Substitutions in an antibody Fv modelled against a phage protein

The target is a phage protein from a Saprospiraceae bacterium.

Target sequence: MKEPKLFEKAIDWAKKKGFSNIKANTEDYETPVKFARDGEEDQPFIPDITATRLGSKNYVEIALKTDDTARRVSKWKLLSTLAAMKSGKLFLLAPKGHKAFTVDLIKKHHINATVESI

Starting Fv, numbered sequentially along each chain: VH: QVQLVQSGAEVKKPGASVKVSCKASGYTFTDYDIHWVRQAPGQGLEWMGTINPKDGNTNYAQKFQGRVSMTRDTSTSTVYMELSSLRYEDTAVYYCARLLSIRVLSTGTPLLAYLDYWGQGTLVTVSS VL: QSVLTQPASVSGSPGQSITISCTGTSSDVLRYSSVSWYQQHPGKAPKLMIYEVNNRASGVSSRFSGSKSGNTASLTISGLQAEDEADYYCFSSLSDTSFVFGGGTKLTVL

All structures and binding effects described here are predicted by computation rather than measured in the laboratory.

We begin with heavy-chain Tyr32His/Ile102Val. Tyr32, in CDR-H1, rests against target Asp38, and Ile102, in CDR-H3, lies against target Arg37 and Leu78. The modelled interface improves, and this variant becomes the parent. The smaller side chains keep the same partners, so the extra bulk seems unnecessary, but we cannot tell which substitution brings the gain.

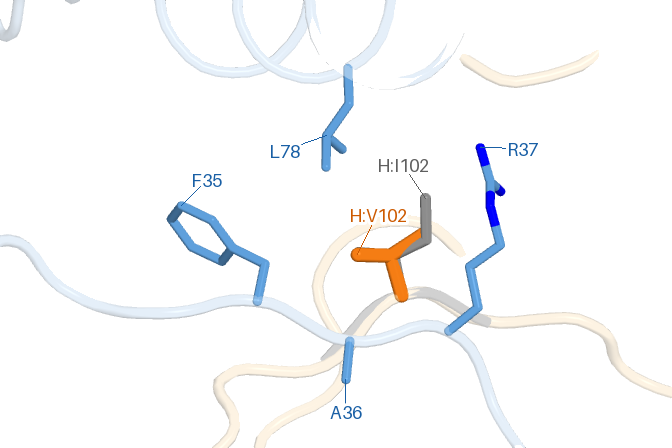
Heavy-chain Ile102Val beside target Phe35, Ala36, Arg37 and Leu78, with the old side chain gray, the new one orange and target residues blue. The close-ups each come from a single predicted structure, whose polar contacts are dashed; the text goes by what most predictions agree on, which may be fewer bonds.

Light-chain Tyr32Phe removes the hydroxyl from a CDR-L1 residue that grazes target Met85. The calculation is indifferent, and the parent stays. Phenylalanine makes no lasting target contact, suggesting that the tyrosine's touch contributes little.

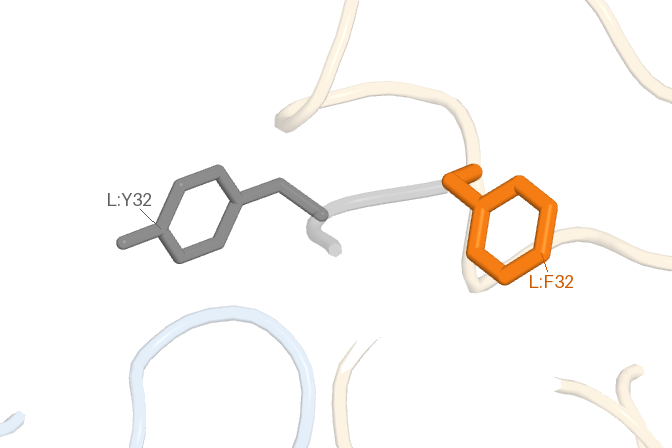
Light-chain Tyr32Phe, with the old binder overlaid on the new pose and no target residue near enough to draw.

Heavy-chain Leu112Val shortens a CDR-H3 side chain lying against Leu78, Leu82 and Met85 of the target helix. Predicted stability is about the same, so leucine is kept. Valine only brushes Leu82, and the contacts do not explain why losing this hydrophobic packing costs so little.

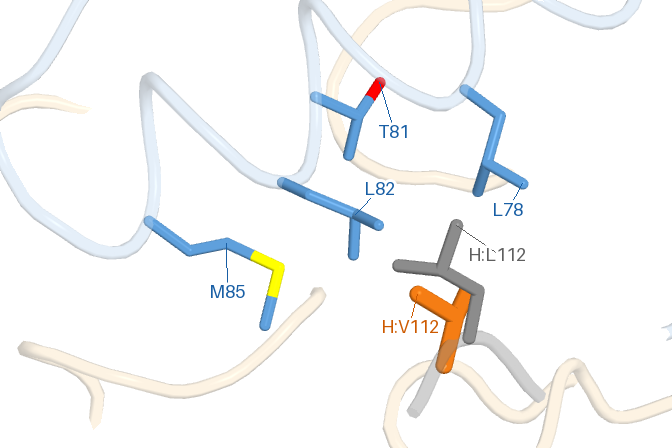
Heavy-chain Leu112Val with target Leu78, Thr81, Leu82 and Met85.

Next is heavy-chain Ser101Ala, in CDR-H3. The serine hydrogen-bonds to target Asp38 through both its backbone and its hydroxyl. Alanine is favored by the calculation and is carried forward. The backbone bonds survive, so the hydroxyl appears dispensable, although its loss does not itself account for a gain.

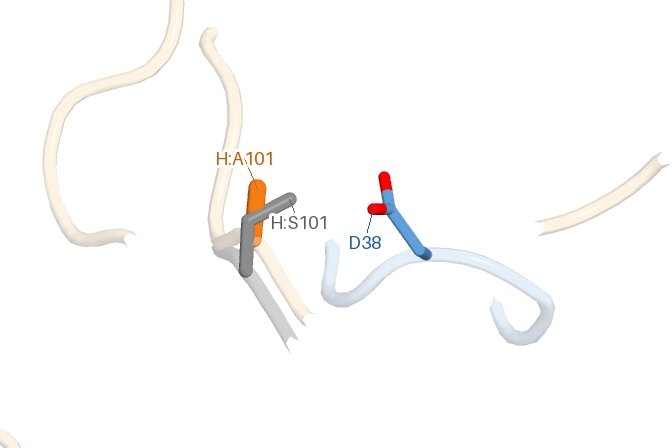
Heavy-chain Ser101Ala with target Asp38.

One residue earlier, heavy-chain Leu100Gln replaces a leucine that leans on target Arg37. This substitution is predicted to stabilize the complex and joins the parent. Glutamine hydrogen-bonds to the backbone of target Asp38, and heavy-chain Arg103 now also presses against that aspartate. An amide probably suits this polar stretch better than a leucine, whose side chain cannot hydrogen-bond.

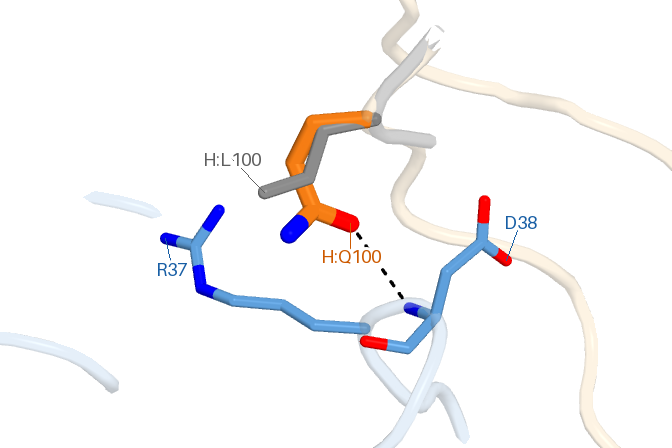
Heavy-chain Leu100Gln with target Arg37 and Asp38.

Heavy-chain Leu99Ala trims a residue at the base of CDR-H3 that only skims target Asp38. The modelled interface holds level, and the parent is retained. Alanine keeps the faint contact while others shift, perhaps offsetting one another. Heavy-chain Val102 gains target Phe35, heavy-chain Val104 and Leu112 lose target Val33 and Leu78 respectively, and heavy-chain Asp31 approaches the like-charged target Glu41.

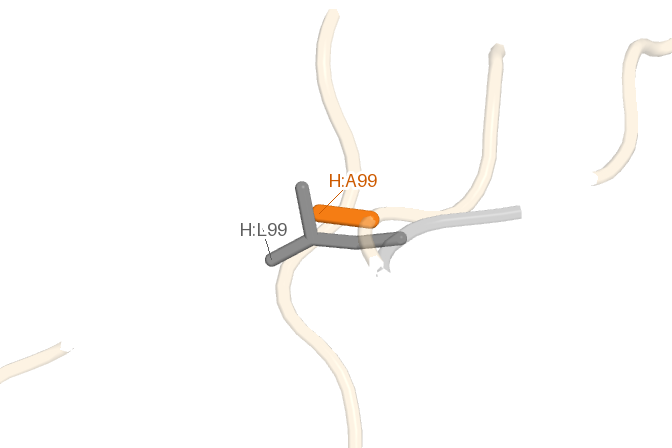
Heavy-chain Leu99Ala, with no target residue within drawing range.

Heavy-chain Ala101Pro/Arg103Leu changes two CDR-H3 residues together. Ala101 makes the backbone hydrogen bonds to target Asp38, while Arg103 lies against that aspartate, forms a salt bridge with it and pairs backbone to backbone with target Ala36. The variant is strongly disfavored by the calculation and is dropped.

Both new residues touch Asp38 and keep their backbone-to-backbone bonds. However, leucine cannot form the salt bridge, and proline, lacking an amide hydrogen, loses the backbone bond to the Asp38 side chain. Heavy-chain Val104 and Leu112 also slip off target Val33 and Leu78. Stripping polar partners from the carboxylate is the likely cost, though this variant cannot apportion it between the substitutions.

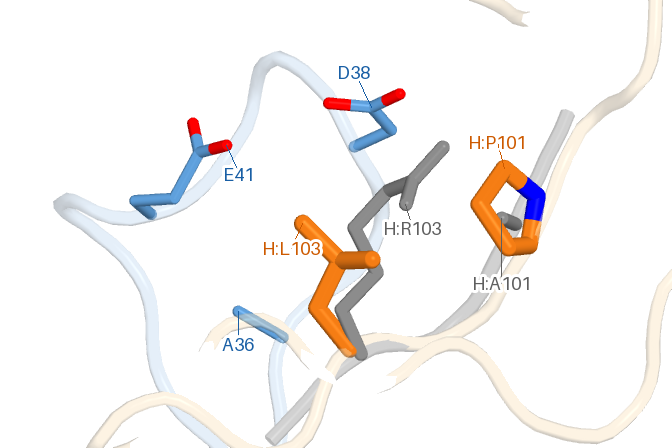
Heavy-chain Ala101Pro/Arg103Leu with target Ala36, Asp38 and Glu41.

In CDR-L1, light-chain Tyr32Asp/Ser34Asn replaces two residues that each lightly touch target Met85. The prediction hardly moves, and neither is adopted. Asp32 still grazes the methionine, while Asn34 has no stable contact. This edge of the interface seems too loosely engaged for the changes to matter.

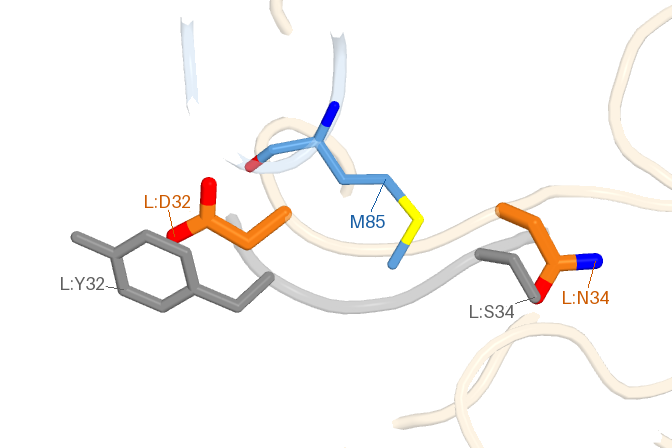
Light-chain Tyr32Asp/Ser34Asn with target Met85.

Light-chain Tyr32Phe returns, now in the current parent, where the tyrosine still brushes target Met85. The modelled interface is essentially unchanged, and tyrosine stays. This time phenylalanine keeps the glancing contact, so in neither background does the hydroxyl appear to matter.

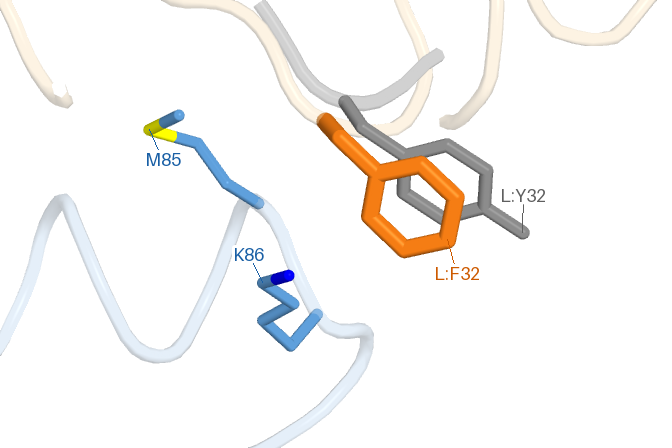
Light-chain Tyr32Phe with target Met85 and Lys86.

Light-chain Asp28Glu lengthens an acidic CDR-L1 residue with no persistent target contact. The calculation shows no real preference, leaving the parent in place. Glutamate does not engage the target either, and although light-chain Tyr32 settles against target Met85, that evidently adds little.

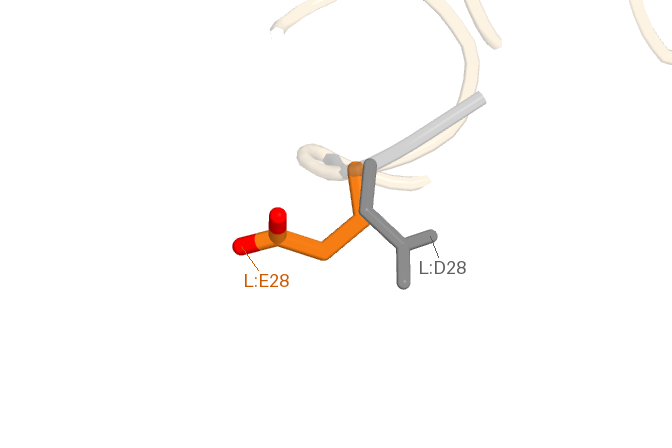
Light-chain Asp28Glu, with the old binder superposed on the new pose and no target residue close enough to show.

Heavy-chain Val104Pro constrains the CDR-H3 backbone where valine sits against target Val33 and Phe35. It is predicted to be roughly neutral and is not kept. Proline holds only Phe35, which heavy-chain Val102 gains and Leu111 loses. Heavy-chain Leu105 leaves target Glu41 as heavy-chain Asp31 draws near it. The packing here appears able to rearrange at little cost.

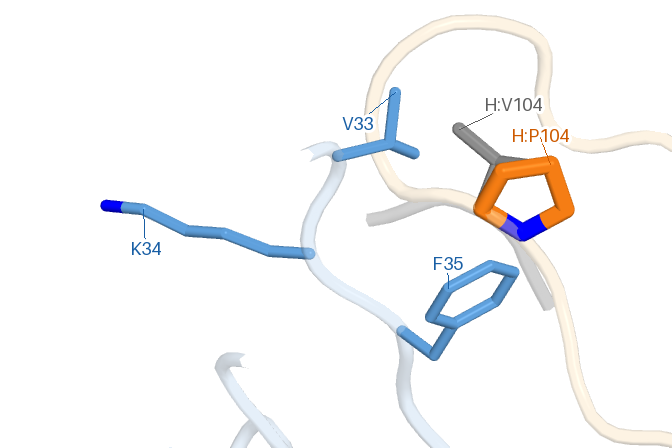
Heavy-chain Val104Pro with target Val33, Lys34 and Phe35.

Heavy-chain Ala101Ser restores the original residue where alanine holds target Asp38 through its backbone. The two come out about even in the calculation, so alanine remains. The hydroxyl's bond to Asp38 returns, and light-chain Tyr32 closes on target Met85. Alanine's earlier advantage therefore looks uncertain or dependent on its neighbours, and the backbone bonding common to both residues is probably what counts.

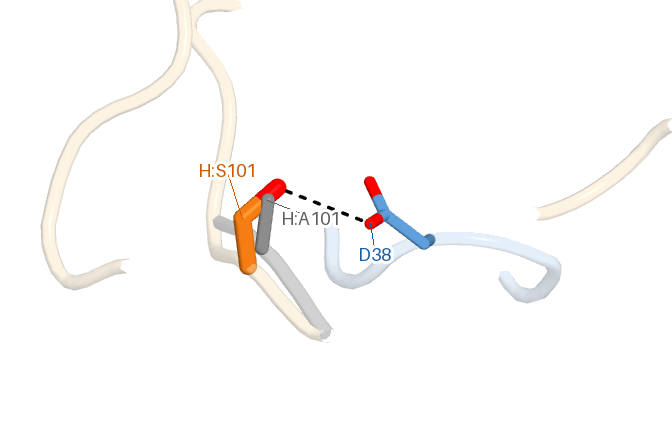
Heavy-chain Ala101Ser with target Asp38.

Light-chain Ser93Met puts a longer, hydrophobic side chain at a CDR-L3 position with no sustained target contact. The modelled interface improves, making this the new parent. Methionine does not engage the target either, so the contacts offer no explanation. An indirect effect on the antibody's loops is possible, but that is conjecture.

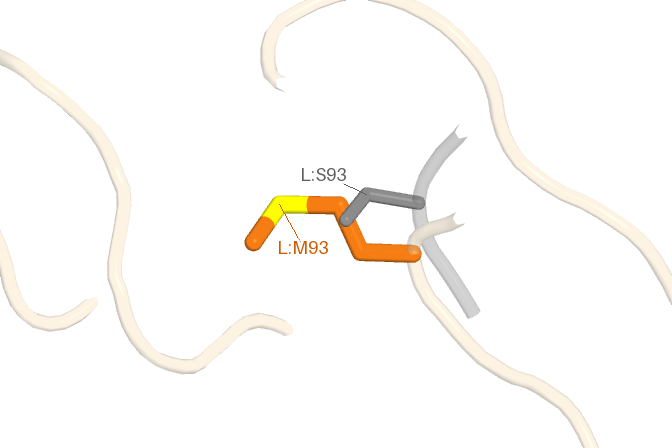
Light-chain Ser93Met, with no target residue near enough to appear.

Heavy-chain Arg103Met takes the charge from the residue that forms a salt bridge with target Asp38 and a backbone bond with target Ala36. This is predicted to destabilize the complex, and arginine is retained. Methionine keeps the Ala36 bond but leaves Asp38 to lie against target Glu41. Since this substitution comes alone, it supports the inference that the salt bridge matters and that its loss contributed to the setback with Ala101Pro/Arg103Leu.

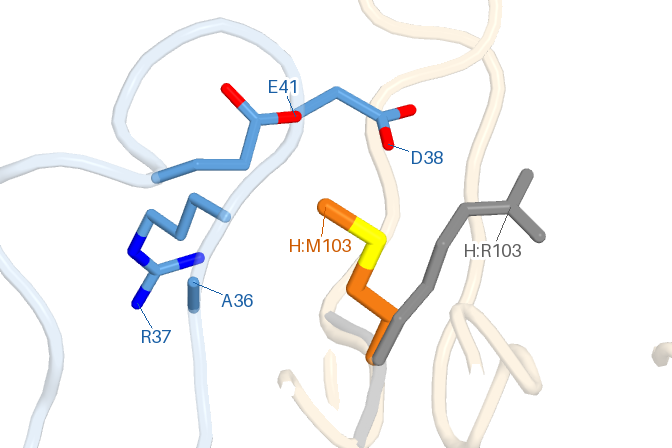
Heavy-chain Arg103Met with target Ala36, Arg37, Asp38 and Glu41.

Light-chain Asn55Gly removes a CDR-L2 side chain that just reaches target Lys77. Predicted binding stays much as it was, and so does the parent. Glycine loses that apparently unimportant contact, while heavy-chain Val102 takes over from Leu111 against target Phe35.

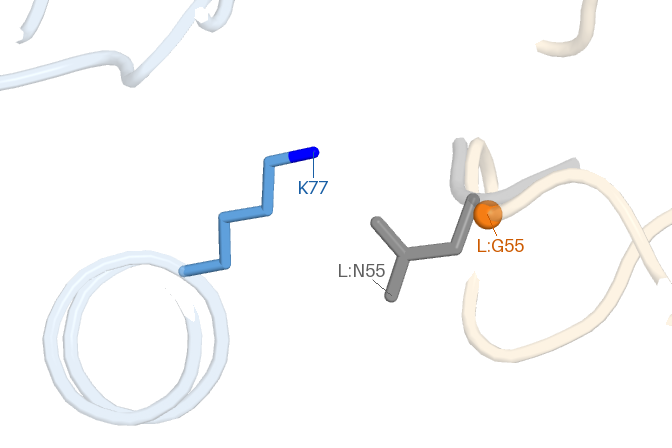
Light-chain Asn55Gly with target Lys77.

Heavy-chain Val104Ile enlarges a side chain that, in this parent, rests on target Val33 alone. The calculation finds little to choose between them, and valine stays. Isoleucine reaches target Phe35 as well, but taken with the proline result, this suggests that the exact shape here is not critical.

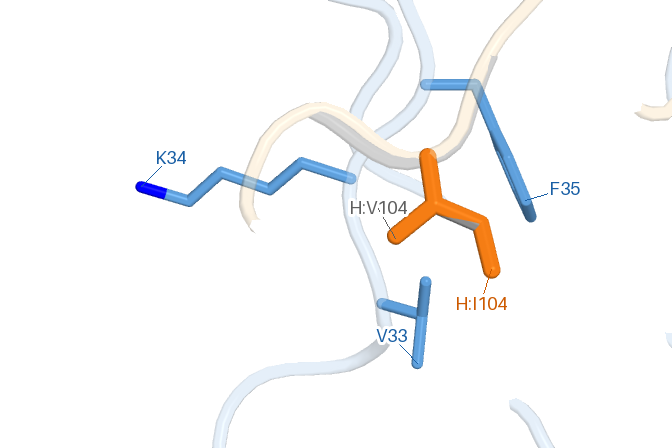
Heavy-chain Val104Ile with target Val33, Lys34 and Phe35.

The best design overall carries heavy-chain Tyr32His/Leu100Gln/Ser101Ala/Ile102Val and light-chain Ser93Met. It is strongly favored over the starting Fv by the calculation, and its interface is predicted with confidence.

Final sequence: VH: QVQLVQSGAEVKKPGASVKVSCKASGYTFTDHDIHWVRQAPGQGLEWMGTINPKDGNTNYAQKFQGRVSMTRDTSTSTVYMELSSLRYEDTAVYYCARLQAVRVLSTGTPLLAYLDYWGQGTLVTVSS VL: QSVLTQPASVSGSPGQSITISCTGTSSDVLRYSSVSWYQQHPGKAPKLMIYEVNNRASGVSSRFSGSKSGNTASLTISGLQAEDEADYYCFSMLSDTSFVFGGGTKLTVL

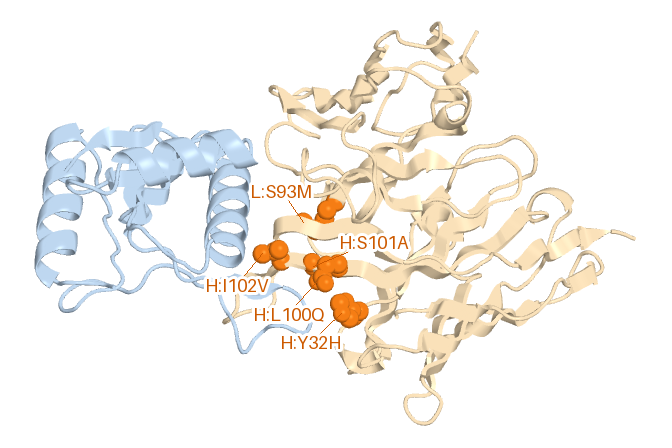
The whole final complex, with the target pale blue, the binder pale orange and side chains that differ from the start as orange spheres.

Against this target, the predictions favor a CDR-H3 that runs along residues Lys34 to Asp38 and surrounds Asp38 with polar partners. Heavy-chain positions 101, 103 and 105 pair their backbones with target Asp38, Ala36 and Lys34. The clearest side-chain preferences in the heavy chain are arginine at 103 for the salt bridge and glutamine at 100 for a hydrogen bond, with a small residue, alanine or serine, at 101. Heavy-chain His32 also rests on Asp38, and light-chain Glu52, never varied, forms a salt bridge with target Arg37.

Hydrophobic heavy-chain residues complete the modelled interface, with Val102 on target Arg37 and Leu78, Val104 on Val33, Leu105 on Lys34, Glu41 and Pro44, Leu111 on Phe35 and Leu82, and Leu112 on Thr81, Leu82 and Met85. Positions 104 and 112 tolerate the other nonpolar residues tried. In the light chain, the CDR-L1 and CDR-L2 substitutions make little predicted difference, while Met93 is favored for reasons unknown. What the predictions argue against is replacing heavy-chain Arg103 with a hydrophobic residue, especially together with proline at 101.